The binder covered a largely helical, hydrophobic surface, dotted with polar side chains, on a cyclic nucleotide-binding domain-containing protein from a Deltaproteobacteria bacterium.

Target sequence: MTSLEQFLKTVRIFENLTEEELSHLVPLFEVRNAKTKERVIDEGDFSDLFYVIRSGHFNVTKGAKDTFITVLGAKEYFGEASLFHQVKRTAHVTANEDGQLLILHRDQFQQYLLTYPMAANRILFQMLKEVFLRLEETSNDLLLARGSFSHAETAIHRLLR

Starting minibinder, 78 residues: SRERQRELEEFARDQLALIEEAVPKVKRVGSREQRELLARVVAMIERNLARVAAETGNPTVRRIVRSIRRIRRRDLAR

The binder's first helix laid L8, F11, Q15 and L18 along the target from M118 to K129. Its second helix crossed the target's P117, N121, L124 and L128 and reached out to H85 and L135. All structures were computed, and each mutation's effect was judged from predictions, not measurements. Each round began from the best sequence so far, the working design.

## Round 1: positions 37 and 51

With L37→I/R51→K, the binder was predicted to hold the target about as firmly as before. In the second helix, I37 met the target's F132, whereas leucine had lacked a steady partner. K51 lost arginine's hydrogen bond to the backbone of target L114. The effects may have cancelled, or both may have been small; neither mutation was kept.

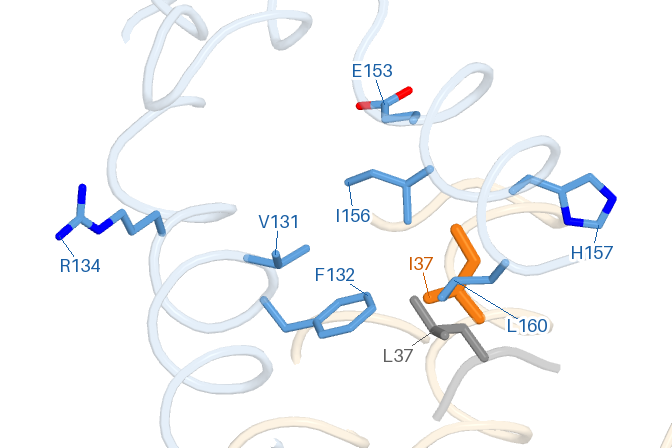
L37→I near target V131, F132 and R134, with the old side chain gray, the new one orange and target residues blue. Here and below, any dashes link polar atoms that lie close in one sampled model; only those that persist from model to model count as bonds in the text.

## Round 2: positions 34 and 48

The Q34→A/N48→R variant was expected to lose affinity for the target. Q34 had rested against target L135, while N48 had touched target P117 and hydrogen-bonded to N121. The variant could not be placed reliably and was dropped. Arginine may have been too long for asparagine's niche, but either mutation could have been responsible.

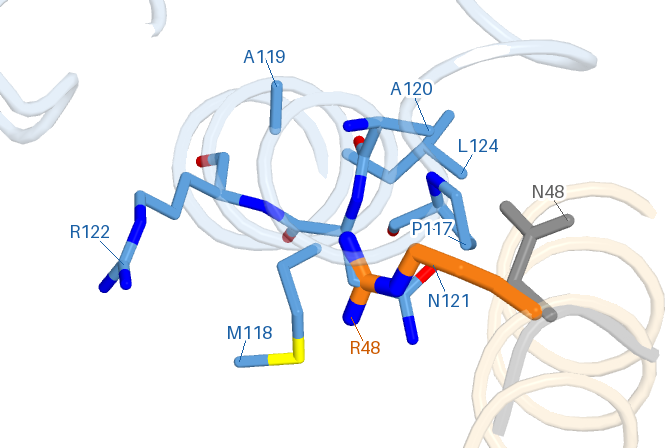
N48→R, laid onto the earlier design's pose, near target P117, N121 and L124.

## Round 3: position 52

In the modelled complex, V52→P was an affinity-reducing change. Valine had lain against the target's P117 and M118, and with proline no dependable binding arrangement emerged. Proline lacks the backbone amide hydrogen that a helix relies on, so it probably distorted the second helix. Valine stayed.

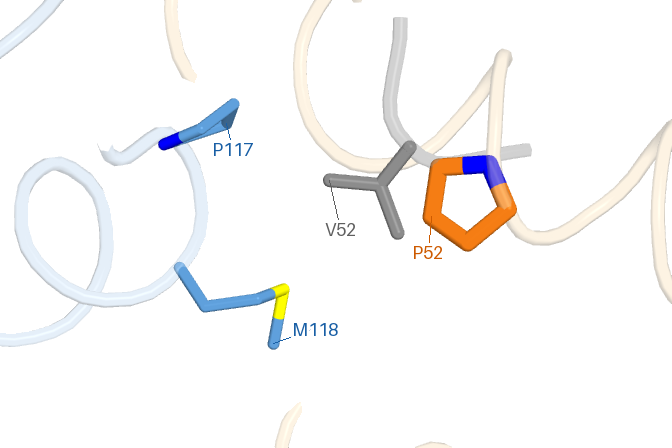
V52→P beside target P117 and M118.

## Round 4: positions 25 and 34

With K25→F/Q34→L, the binder was predicted to hold the target less firmly. K25, in the first helix, had grazed target L135 and E136, and Q34 had also met L135. The variant's placement was uncertain, and it was discarded. Losing a positive charge near E136 may have mattered, though the mutations were not tested separately.

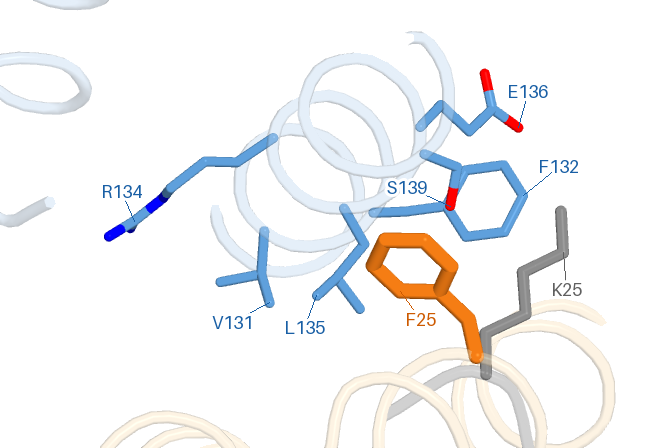
K25→F, superimposed on the earlier design's pose, near target F132, L135 and E136.

## Round 5: position 40

The R40→K variant was expected to keep roughly the affinity of the working design. Lysine leaned on the target's H85 as arginine had, consistent with one long, positive side chain standing in for another. The mutation was not carried forward.

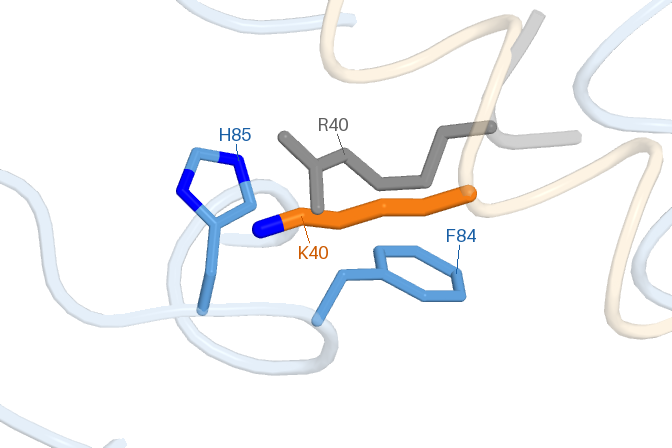
R40→K beside target F84 and H85.

## Round 6: position 9

For the binder in complex with the target, E9→D was computed to be essentially affinity-neutral. Neither acid made steady target contact from this first-helix position. Elsewhere, a hydrogen bond from binder Q15 to target N121 disappeared without evident cost. E9 remained.

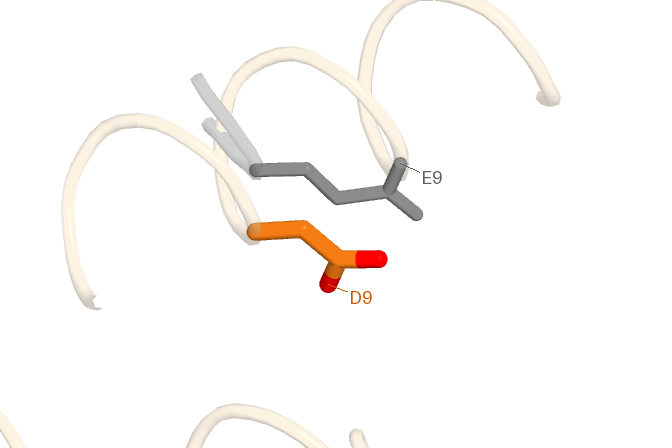
E9→D, with no target residue close enough to be drawn.

## Round 7: position 33

With E33→Q, the modelled binder held the target about as firmly. The mutation removed a charge from the second helix, but neither side chain engaged the target consistently. Binder Q15 lost a hydrogen bond to target N121, and binder V52 parted from target M118, apparently with little consequence. The working design was unchanged.

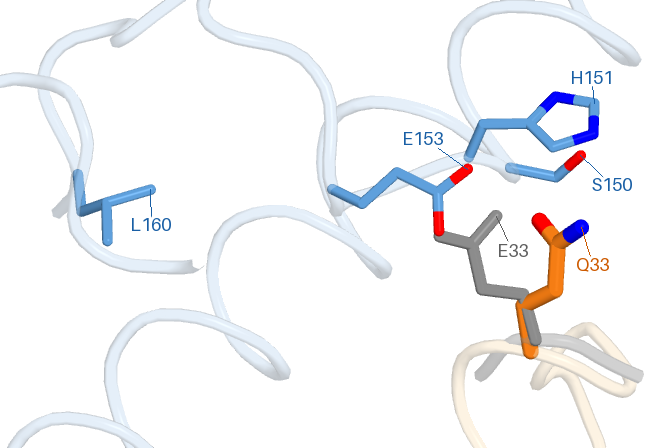
E33→Q with target S150, H151, E153 and L160.

## Round 8: position 45

The I45→M variant was predicted to gain a great deal of affinity. In the second helix, isoleucine had nestled against target N121 and L124, its backbone hydrogen-bonded to N121. Methionine preserved all of this and also reached target F125, as binder F11 now did too. Its longer, flexible, unbranched chain probably fitted this hydrophobic patch more closely.

Several contacts were given up: binder Q15's bond to the backbone of target N121, R40's contact with target H85, and M44's with target F84. M45 entered the working design.

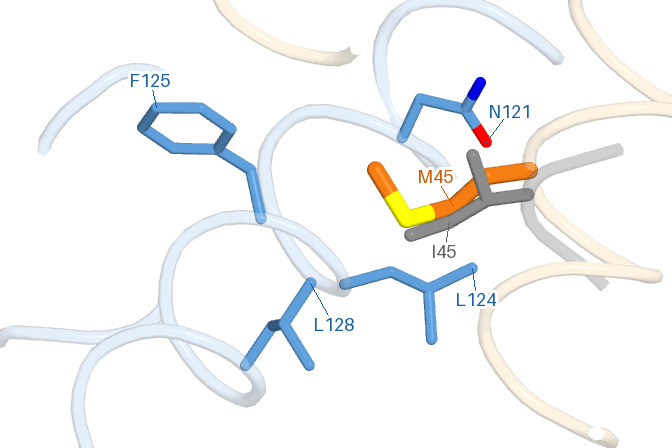
I45→M among target N121, L124, F125 and L128.

## Round 9: position 29

In the computed complex, V29→H was close to affinity-neutral. Valine, in the first helix, had touched target L135, while the more polar histidine found no lasting partner. That contact therefore seemed to contribute little at this stage. V29 was retained.

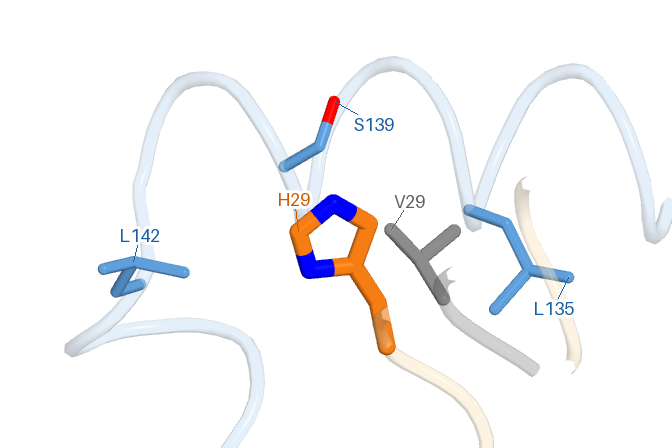
V29→H near target L135, S139 and L142.

## Round 10: positions 15 and 38

With Q15→I/L38→M, the binder's predicted hold on the target was much the same. I15 still lay against target N121 but could not make glutamine's side-chain hydrogen bond. In the second helix, M38 contacted target L128 where leucine had contacted F132. The exchange brought no clear advantage and was set aside.

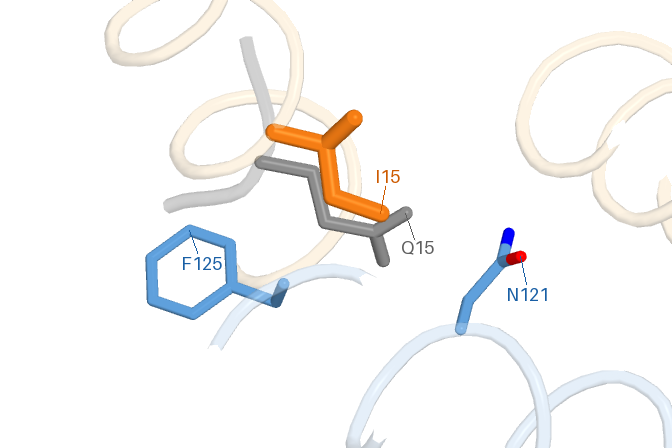
Q15→I beside target N121 and F125.

## Round 11: positions 19 and 48

The I19→P/N48→I variant was expected to suffer a large loss of affinity. I19 had made no steady target contact, but proline there could have disrupted the first helix. Isoleucine at 48 removed the amide suited to hydrogen bonding with target N121. No trustworthy complex emerged to distinguish these explanations, and both mutations were rejected.

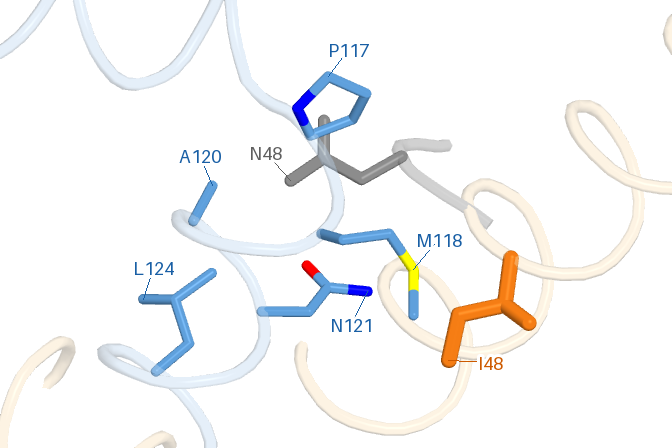
N48→I, overlaid on the earlier design's pose, near target P117, N121 and L124.

## Round 12: position 38

For the bound design, L38→A was predicted to be a strongly affinity-enhancing change. Leucine had pressed against target F132, whereas alanine only brushed L128, and the binder shifted its seat. Binder E21 now met target F132, A22 met target L128, and Q15 regained its bond to the backbone of target N121. Binder F11 and D14 left target F125, and V26 left target F132.

Since leucine and methionine had behaved similarly, albeit with a second mutation in play, a bulky residue at 38 may have kept the first helix from settling. A38 was carried forward.

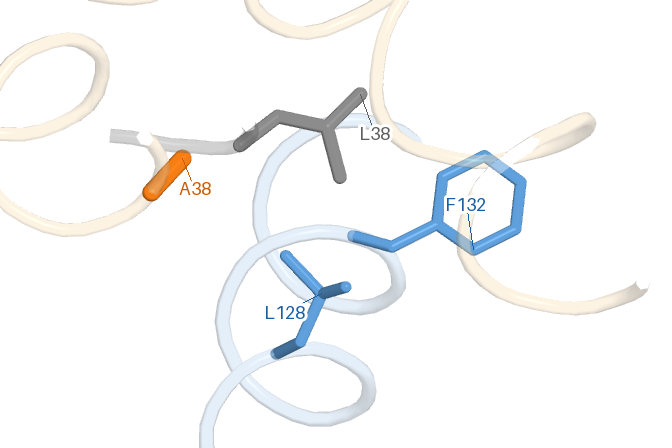
L38→A near target L128 and F132.

## Round 13: position 34

With Q34→D, the binder was modelled as holding the target about as firmly. Glutamine had by now come to rest on target V131; aspartate instead formed a salt bridge with target R134, and binder K25 gained contact with target E136. The charge pair may only have repaid the lost packing and the cost of shedding water. Q34 stayed.

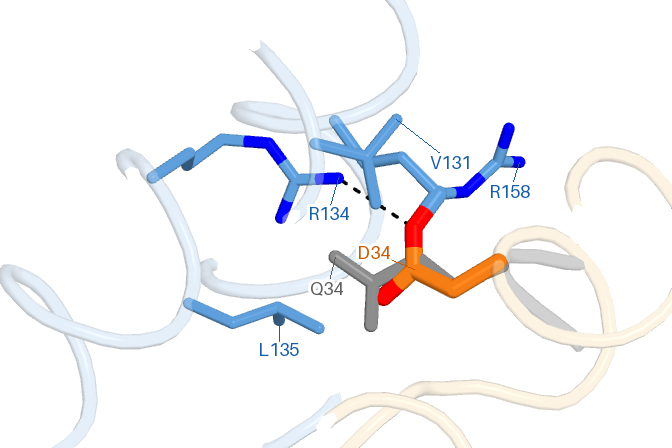
Q34→D near target V131, R134 and L135.

## Round 14: positions 40 and 44

The R40→D/M44→T variant was predicted to gain affinity. In the working design, R40 had hydrogen-bonded to target H85, and M44 had lain against target F84 and L113. D40 also bonded to H85 and touched F84, while T44 met target L124. Binder L37 and V41 gained contacts with target E80 and M127, respectively.

Shorter side chains may have let the second helix approach more closely, though neither mutation could be credited alone. Both joined the working design.

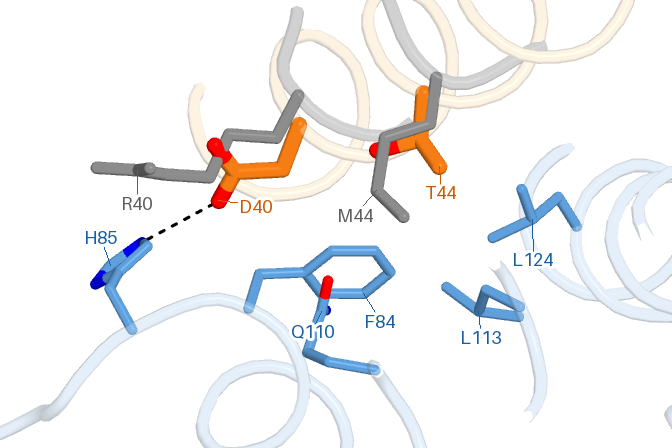
R40→D/M44→T with target F84, H85, L113 and L124.

## Round 15: position 40

In the modelled complex, D40→N was an approximately affinity-neutral change. Asparagine, similar in size but uncharged, preserved the contact with target F84 and the hydrogen bond to H85. The negative charge thus appeared dispensable, although D40 was kept.

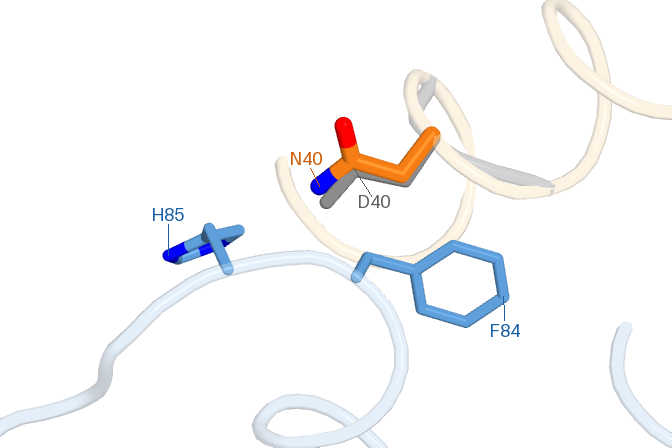
D40→N beside target F84 and H85.

## Round 16: position 33

With E33→Q, now tried on the updated working design, the binder was again predicted to hold the target about as firmly. Both side chains only skimmed target T90, probably too lightly for the charge to matter. E33 remained.

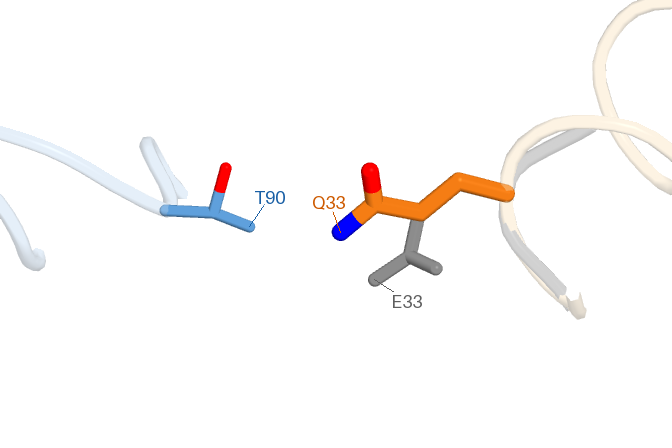
E33→Q near target T90.

## What the predictions favored

The best design came from round 14 and carried L38→A/R40→D/M44→T/I45→M. Its interface was confidently modelled, and its predicted binding was far better than that of the starting design.

Final sequence: SRERQRELEEFARDQLALIEEAVPKVKRVGSREQRELAADVVATMERNLARVAAETGNPTVRRIVRSIRRIRRRDLAR

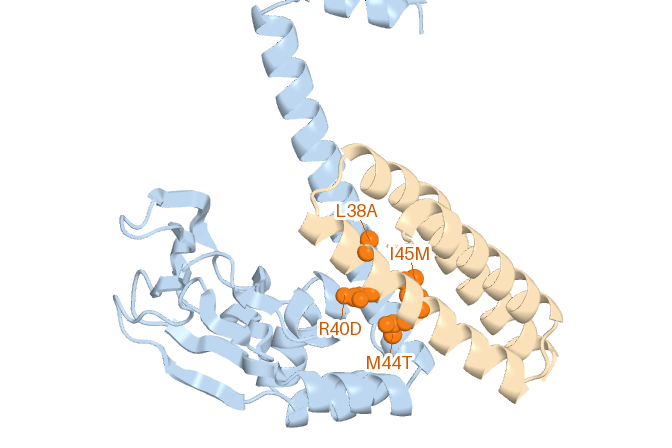
The whole final complex, with the target pale blue, the binder pale orange and the side chains that differ from the start as orange spheres.

The predictions favored hydrophobic cover for the target's L124, F125 and L128, supplied by binder L18, V41 and, notably, a flexible methionine at 45. Around target N121, the preferred design kept hydrogen-bonding amides at binder positions 15 and 48, although Q15 was replaceable in one paired change. Binder L8, F11 and V52 covered the neighbouring target P117 and M118. At the other end, binder K25 formed a salt bridge with target E136, while V26, V29 and Q34 gathered around target L135.

Along the second helix, the predictions also favored leaving room: alanine at 38 and, as a pair, threonine at 44 with a short hydrogen-bonding residue at 40, facing target H85. They disfavored proline within the helices and the variants that replaced N48 or made Q34 nonpolar, though only V52→P was tested alone. Conservative swaps at the margins, and even a new salt bridge to target R134, brought no predicted gain.